# Side-chain swaps in an antibody Fv modelled against a KTSC domain-containing protein

The target was a KTSC domain-containing protein from Pseudomonadota.

Target sequence: MEMKLVNAGKLRAIGYDAGGRILRVEFDDRRLVEYAGVPSETWRRLSTAGSMWSFFRDNIEDEYAARRVK

Starting Fv, numbered sequentially along each chain: VH: QVQLQQSGPELVRPGVSVKISCKGSGYKFINHYMHWVKQSHAESLEWIGVIFILNGEINYNQKFKDKATMTVDISSSTAYLELARLTSEDSAIYYCARMKSGIFSFAYWGQGTLVTVSS VL: DIVMTQTPKFLLVSAGDKVTITCKASQSIDDKLTWYQQKPGQSPKLLIYYASNRFTGVPDRFTGSGYGTDFTFTISTVQAEDLAVYFCQQNEDEVLTFGGGTKVEIK

This is the structural model for those sequences.
């Protein structure tokens, strides 16, 4: 999946796989985490948010199951 | 606020089955995994398995695959653990637990369900 | 399965003492180690995740360190309310495993 560099708070990069509904996040400490079942509308709101870190923390961080990729 | 509420204690005879419940509230139940953990005594925690609520995907600890059956009822936000053909070795406290996403650690635990198998 | 060997099994200490607990993994788990506290009659409570990060609301006296196979958990100045069993747990493998626990009692 393609990653977009954002450097927004603790978010270094974000990417989305619409077919799998997977949000991939690279944090500023270079951990890579995938969130499952994330709707495309949630991706759209994150990717256009004025404060991506605040949106992520409030709407994604503990709202979807996650796995650590790296 | 995330809460996991389990069914009450069970006192049962050997050879029967028991089904315990764990109701999740304060979060979107369907979006998460549910784990089950056995505590046989104060210093013994064993992971039973995990179910992903959204798609029903299950991974059992092989030790428990012939003992435990995990199911969910999405409409009631309730997970179940069924324990078959009970013996005294199944006497334990059983917990449901949910990880906090992103940190991969059990931040949320049910209060535990004591299962006692009488001889 | 990844075996988690936790030592010591038991500590009897005085308030104000330093407590050190060790957890050793049978193979590398990188930083994927969690520490829990379980007070008598309660469910486990999350203290430390990713080997060294305190969970929200956890006092500064609780610390963790380590990477790979060797991990350490420390209570810098133990207090009476710290009487509990402490567990490590690995999250590297599909099958999650816990250490055998360390019971900490306060004189």
């Amino acid at each position: 999946m393609e990653m977009k560099l954002v450097n927004a708070g603790k978010l270094r990069a974000i990417g989305y796989d619409a077919g799998g509904r997977i949000l991939r996040v690279e944090f500023d400490d270079r951990r890579l985490v995938e969130y499952a079942g994330v709707p495309s509308e949630t991706w759209r709101r994150l990717s256009t948010a004025g404060s991506m870190w605040s949106f992520f923390r409030d709407n994604i961080e503990d709202e979807y199951a996650a796995r650590r990729v790296k | 606020q995330v809460q996991l509420q389990q069914s009450g204690p069970e006192l049962v005879r050997p050879g029967v089955s028991v089904k315990i419940s764990c109701k999740g509230s304060g979060y979107k139940f369907i979006n998460h995994y549910m784990h089950w953990v056995k505590q046989s005594h104060a210093e013994s925690l064993e992971w039973i398995g995990v179910i992903f609520i959204l798609n029903g995907e299950i991974n059992y600890n092989q030790k428990f695959k012939d003992k435990a059956t995990m199911t969910v009822d999405i409409s009631s936000s309730t997970a179940y653990l069924e324990l078959a053909r009970l013996t005294s070795e199944d006497s334990a406290i059983y917990y449901c637990a949910r990880m906090k996403s992103g940190i991969f650690s059990f931040a949320y635990w049910g209060q535990g369900t004591l299962v006692t198998v009488s001889s | 399965d990844i075996v988690m060997t936790q030592t010591p099994k038991f500590l009897l200490v005085s308030a104000g003492d330093k407590v050190t607990i060790t957890c050793k993994a049978s193979q590398s788990i990188d930083d994927k180690l969690t520490w829990y506290q379980q007070k008598p009659g309660q469910s486990p409570k999350l203290l430390i995740y990713y080997a060294s990060n305190r969970f929200t609301g956890v006092p500064d006296r609780f610390t963790g360190s380590g990477y790979g196979t060797d991990f350490t958990f420390t209570i810098s100045t133990v207090q009476a309310e710290d009487l509990a069993v402490y567990f490590c747990q690995q999250n590297e493998d599909e099958v999650l495993t816990f250490g055998g626990g360390t019971k900490v009692e306060i004189k």

Binding was never measured, and all structures and outcomes described here are computational predictions.

## Heavy K100V

The heavy K100V swap was predicted to be tolerated, and the starting design remained the current lead. Heavy Lys100, in CDR-H3, had rested against target Asp62 and formed a salt bridge with it. Valine kept the packing but could not pair with the charge. Heavy His32 also came to lie against that aspartate, while heavy Tyr108 lost its hydrogen bond to it. The lysine's salt bridge appeared dispensable, perhaps because heavy Arg98 supplied another.

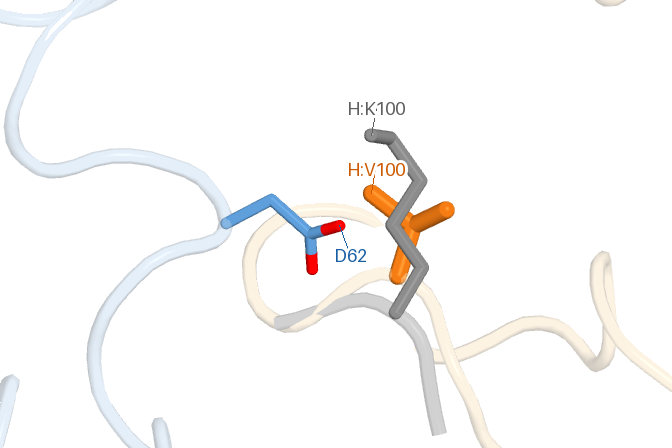
Heavy K100V beside target Asp62, with the old side chain in gray, the new one in orange and the target in blue. The close-ups each come from a single predicted structure, whose polar contacts are dashed; the discussion ignores those that don't recur across predictions.

## Heavy K100R

Predicted affinity rose with heavy K100R, and this variant became the current lead. Arginine preserved the lysine's packing and salt bridge with target Asp62 and added a salt bridge to target Glu61. Its broad guanidinium group probably suited these adjacent acidic residues by reaching both at once.

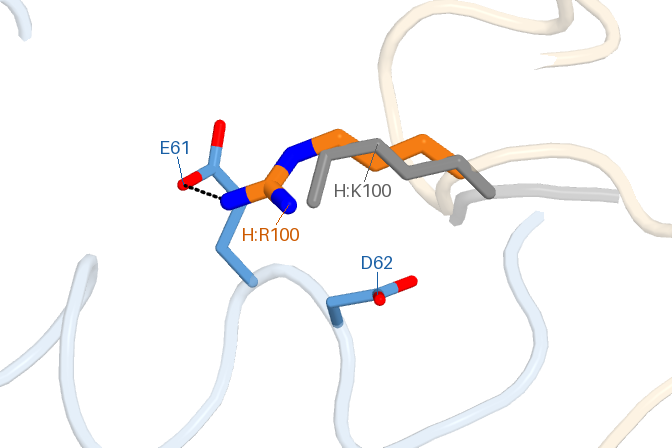
Heavy K100R with target Glu61 and Asp62.

## Heavy R98Y

Heavy R98Y was predicted to destabilize the complex severely and was discarded. Heavy Arg98, at the base of CDR-H3, had formed a salt bridge with target Asp62. The variant could not be placed reliably on the target, so the tyrosine's contacts were unknown. Replacing a positive charge with a bulky neutral ring beside an acidic patch was a plausible cause.

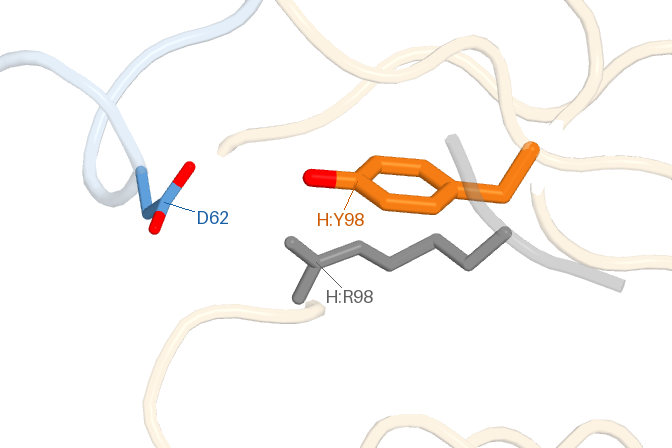
Heavy R98Y with target Asp62.

## Heavy G102H and F104S

The calculation disfavored heavy G102H combined with heavy F104S, and neither was kept. In the current lead, heavy Gly102 only grazed target Val33, Tyr35, Glu61 and Ala66, whereas heavy Phe104 lay against target Val33, Ala66, Arg67 and Arg68. The variant's binding geometry was uncertain. Histidine may have crowded CDR-H3, or serine may have given up the ring's packing without compensation, but the effects could not be separated.

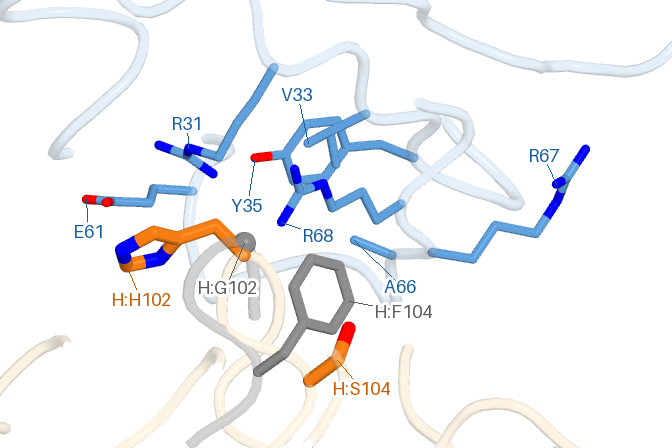
Heavy G102H and F104S among target residues including Val33, Tyr35, Glu61 and Ala66 to Arg68.

## Heavy N31D

With heavy N31D in CDR-H1, predicted affinity fell, and the current lead stood. Heavy Asn31 had made a hydrogen bond to the backbone of target Glu63, and its own backbone had paired with that of target Ala65. No dependable arrangement emerged for the variant. Aspartate resembles asparagine in shape but lacks the amide hydrogen-bond donor, so it probably could not maintain the bond to target Glu63, whose negative charge may also have repelled it.

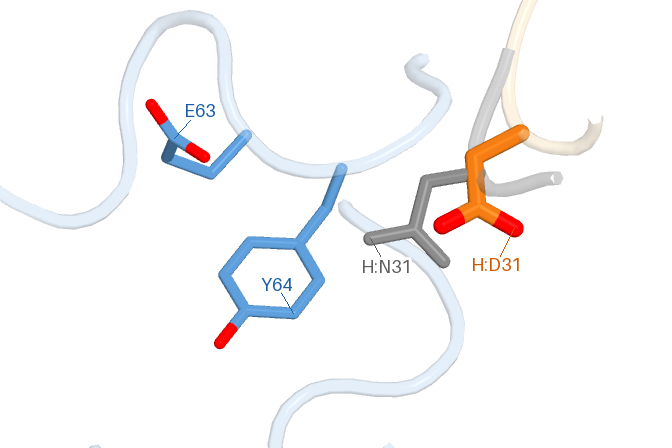
Heavy N31D with target Glu63 and Tyr64.

## Heavy G102P with light K32Y and E92D

Together, heavy G102P, light K32Y and light E92D were predicted to stabilize the complex, and all three were carried forward. Heavy Pro102 settled against target Phe27 and Glu61, where glycine had made only glancing contact with the target. In CDR-L1, light Tyr32 kept the lysine's packing against target Arg68 while removing a positive charge from beside it. In CDR-L3, light Asp92 bonded through its backbone to target Lys70, whereas the glutamate had lacked a lasting partner.

Elsewhere, the backbone of light Asn91 gained a hydrogen bond to target Arg68, and light Asp31 lost its salt bridge to that residue. Hydrogen bonds from heavy Ser101 to target Tyr64 and from heavy Tyr108 to target Asp62 also disappeared. Relief of charge repulsion was a reasonable explanation for the net gain, although this variant isolated none of the swaps.

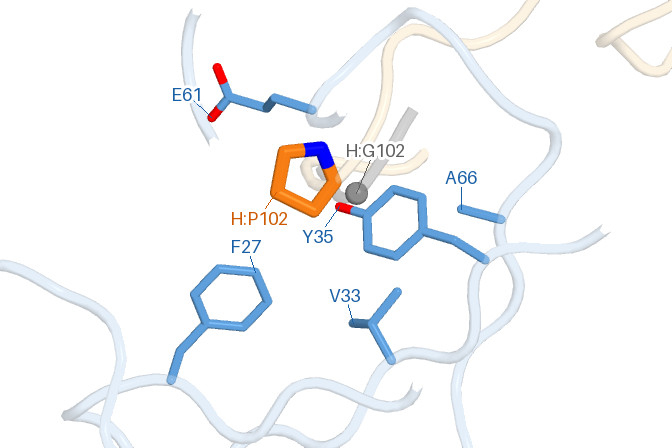
Heavy G102P with target Phe27, Val33, Tyr35, Glu61 and Ala66.

## Heavy R98K and F104L with light D92Y

The predicted effect of heavy R98K, heavy F104L and light D92Y was strongly negative, and the set was dropped. The swaps altered the residues that paired with target Asp62, covered target Val33 and Ala66 to Arg68, and bonded to target Lys70, respectively. The modelled complex was too uncertain to show what replaced those contacts. Lysine preserved charge and leucine preserved hydrophobicity, so reach or shape may have mattered, but the light-chain tyrosine could equally have been responsible.

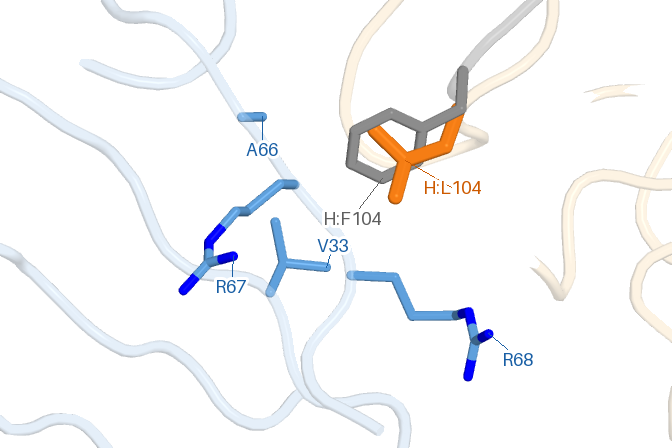
Heavy F104L with target Val33, Ala66, Arg67 and Arg68.

## Heavy R100K

The reversion heavy R100K left predicted affinity essentially unchanged, so arginine stayed. In the current lead, heavy Arg100 paired with target Asp62 but no longer with target Glu61. Lysine retained that salt bridge with less packing, and light Asp92 gained a salt bridge to target Lys70. Arginine's earlier advantage therefore seemed to depend on the surrounding residues.

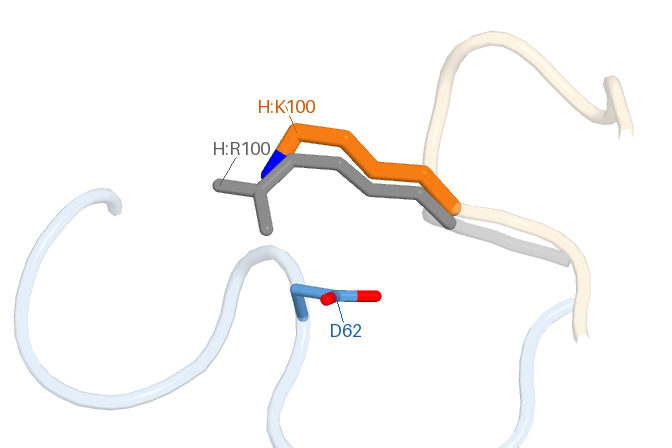
Heavy R100K with target Asp62.

## Heavy G56L and M99E with light N53S

A variant carrying heavy G56L, heavy M99E and light N53S was favored by the calculation and became the current lead. Neither heavy position 56 in CDR-H2 nor light position 53 in CDR-L2 engaged the target consistently, before or after. Heavy Met99 had brushed target Asp62, and the glutamate brushed both that residue and target Ala66. Heavy Pro102 gained packing against target Val33, but these small changes did not clearly explain the improvement.

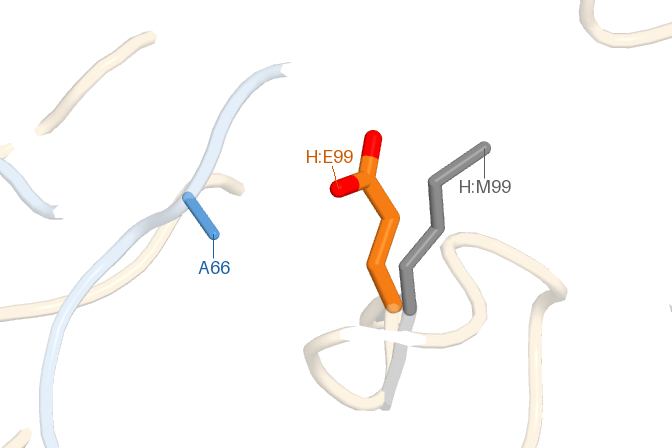
Heavy M99E with target Ala66.

## Heavy I103L with light I29V

Heavy I103L and light I29V were jointly predicted to be advantageous and were both retained. Neither position held a persistent target contact with either side chain. Nearby, heavy His32 gained packing against target Tyr64, heavy Ser101 gained a hydrogen bond to the backbone of target Ala66, and heavy Pro102 lost its packing against target Val33. These conservative swaps may have acted indirectly, by adjusting how CDR-H3 and CDR-L1 sat.

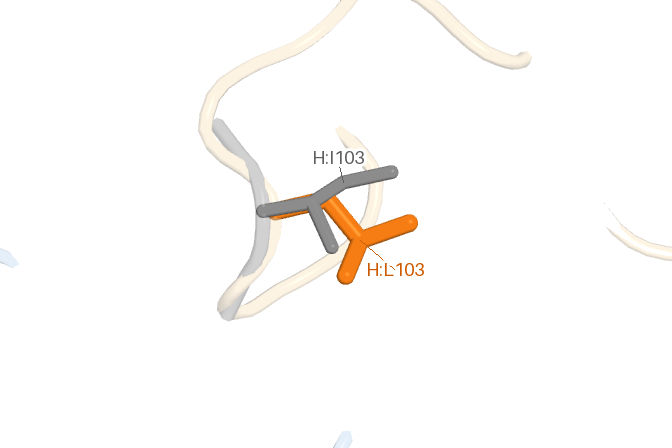
Heavy I103L, with no target residue near enough to be drawn.

## Heavy P102G

Restoring glycine through heavy P102G had a neutral predicted effect, and the current lead kept its proline. Packing against target Phe27 and Glu61 gave way to faint contact with target Tyr35 and Ala66. Heavy Ser101 lost its bond to target Ala66, while heavy Arg100 regained its salt bridge to target Glu61. These changes may have offset each other, and proline was not essential in this background.

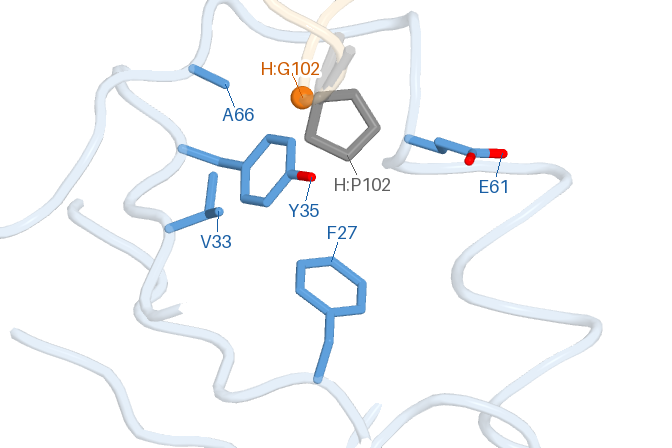
Heavy P102G with target Phe27, Val33, Tyr35, Glu61 and Ala66.

## Heavy E57T, R100K and P102W

Predicted affinity fell sharply when heavy E57T, R100K and P102W were combined, and the variant was set aside. Heavy Glu57 in CDR-H2 had formed a salt bridge with target Arg67, heavy Arg100 had paired with target Asp62, and heavy Pro102 had rested against target Phe27 and Glu61. The new contacts could not be assigned with confidence. Because heavy R100K alone had been tolerated earlier, the likelier causes were the lost charge at heavy position 57, the bulk of tryptophan, or both.

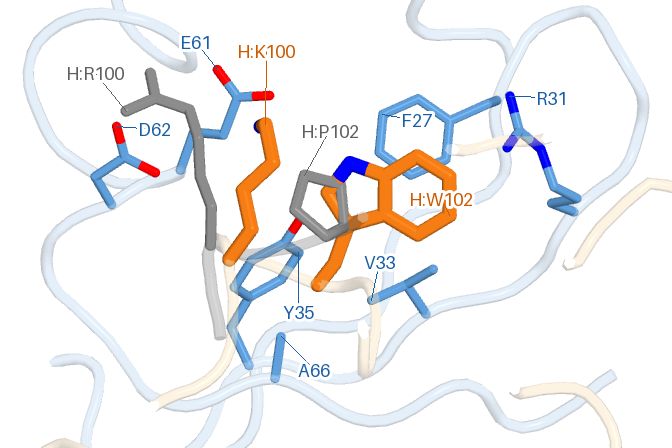
Heavy P102W and R100K among target residues including Phe27, Val33, Glu61 and Asp62.

## Heavy F104E

The predicted effect of heavy F104E was positive, and the swap entered the current lead. Phenylalanine had covered target Val33, Ala66, Arg67 and Arg68. Glutamate still lay against target Arg67, and it formed both a salt bridge with target Arg68 and a hydrogen bond to that residue's backbone.

Target Arg67 also gained a salt bridge with heavy Glu99 and packing from heavy Tyr33. Heavy Pro102 again met target Val33, while heavy His32 lost its hydrogen bond to the backbone of target Asp62. A site occupied by an aromatic ring was apparently better served by a carboxylate that complemented the neighboring arginines.

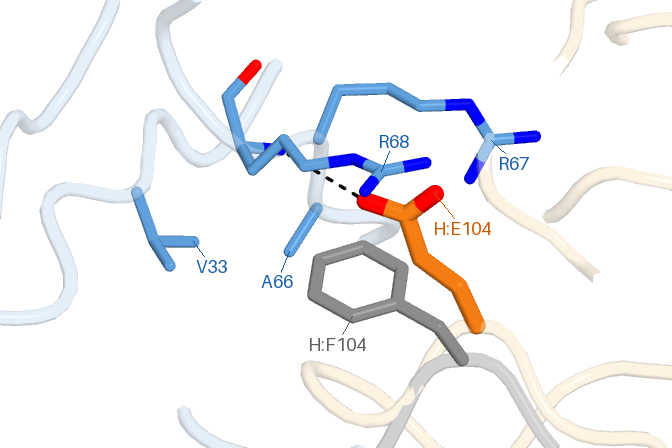
Heavy F104E with target Val33, Ala66, Arg67 and Arg68.

## Heavy H32Y and P102L with light Y32D

The combination of heavy H32Y, heavy P102L and light Y32D was predicted to be highly damaging and was not adopted. Heavy His32 had contacted target Glu63 and Tyr64, heavy Pro102 had fitted against target Phe27, Val33 and Glu61, and light Tyr32 had lain along target Arg68. The variant yielded no trustworthy binding mode. The larger heavy-chain residues may have crowded the interface, and aspartate may have sacrificed the tyrosine's packing, but no single swap could be blamed.

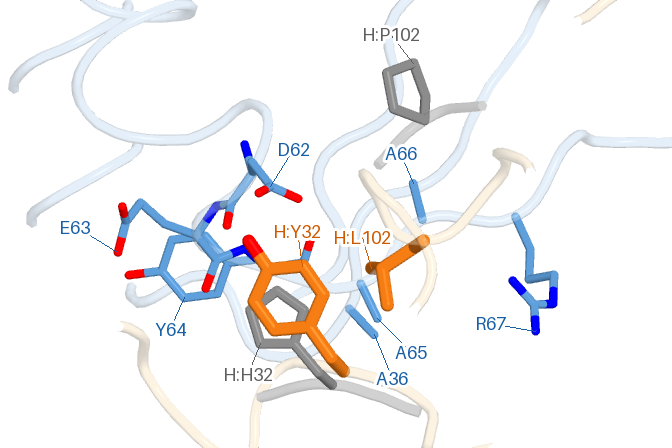
Heavy P102L and H32Y, laid onto the earlier design's pose, with target Ala36 and Asp62 to Arg67.

## Heavy N31D in the later background

When tried again, heavy N31D was strongly disfavored by the calculation, and asparagine was kept. Heavy Asn31 still bonded to the backbones of target Glu63 and Ala65, and it also leaned against target Tyr64. The variant's placement was again unreliable. The intervening gains had apparently not made the amide dispensable.

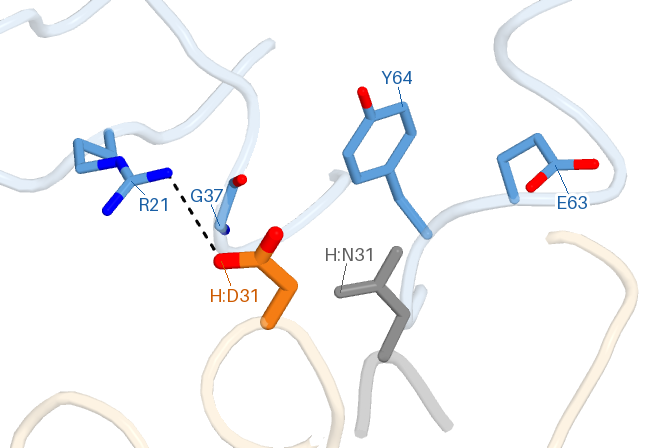
Heavy N31D with target Arg21, Gly37, Glu63 and Tyr64.

## Heavy N31I

Heavy N31I was predicted to destabilize the complex greatly, leaving the current lead in place. Isoleucine's contacts could not be established, but its branched, nonpolar side chain could not have reproduced asparagine's hydrogen bond to target Glu63. Since an uncharged replacement also fared poorly, loss of the amide explained the results at this position better than charge repulsion alone.

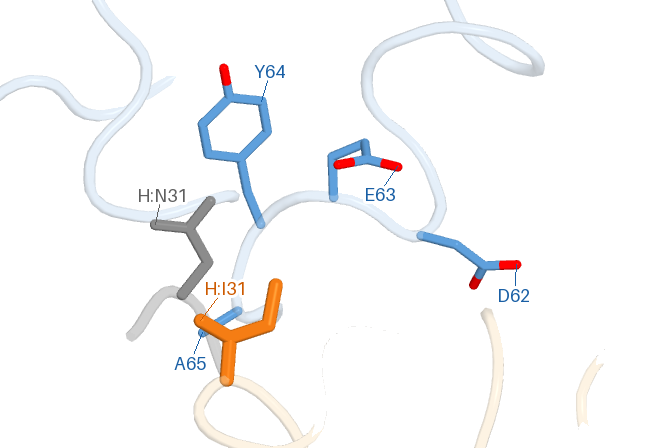
Heavy N31I with target Asp62, Glu63, Tyr64 and Ala65.

## The resulting design and the target's preferences

The best design carried heavy G56L, M99E, K100R, G102P, I103L and F104E, together with light I29V, K32Y, N53S and E92D. The calculation favored it over the starting Fv by a wide margin and gave a confident interface.

Final Fv: VH: QVQLQQSGPELVRPGVSVKISCKGSGYKFINHYMHWVKQSHAESLEWIGVIFILNLEINYNQKFKDKATMTVDISSSTAYLELARLTSEDSAIYYCARERSPLESFAYWGQGTLVTVSS VL: DIVMTQTPKFLLVSAGDKVTITCKASQSVDDYLTWYQQKPGQSPKLLIYYASSRFTGVPDRFTGSGYGTDFTFTISTVQAEDLAVYFCQQNDDEVLTFGGGTKVEIK

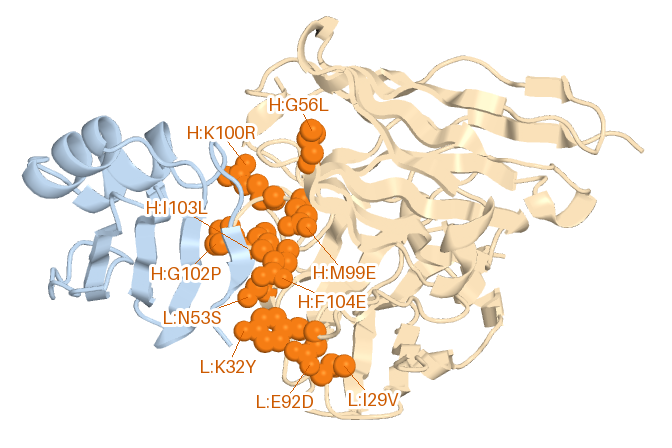
The whole final complex, with the target in pale blue, the binder in pale orange and side chains that differ from the start as orange spheres.

The predictions favored a binder that matched the target's stretch from Glu61 to Lys70, which runs from acidic to basic. At the acidic end, they favored arginine at heavy position 98, facing target Asp62. Heavy position 100 was more forgiving: arginine equalled or exceeded lysine, and valine was tolerated in the starting design. In the middle, heavy Asn31 and Ser101 supplied hydrogen bonds to the target's backbone, flanked by packing from the rings of heavy His32, Tyr33 and Phe52.

At the basic end, around target Arg67 and Arg68, the favored design offered acidic side chains from heavy Glu99, heavy Glu104 and light Asp92, along with the neutral ring of light Tyr32. Of these, only heavy Glu104 had its predicted benefit shown by a single swap. Heavy position 102 accepted compact proline or glycine.

The predictions argued most directly against replacing heavy Asn31 with aspartate or isoleucine, or heavy Arg98 with tyrosine. Larger residues at heavy position 102 also looked worth avoiding, although they were only tested alongside other swaps.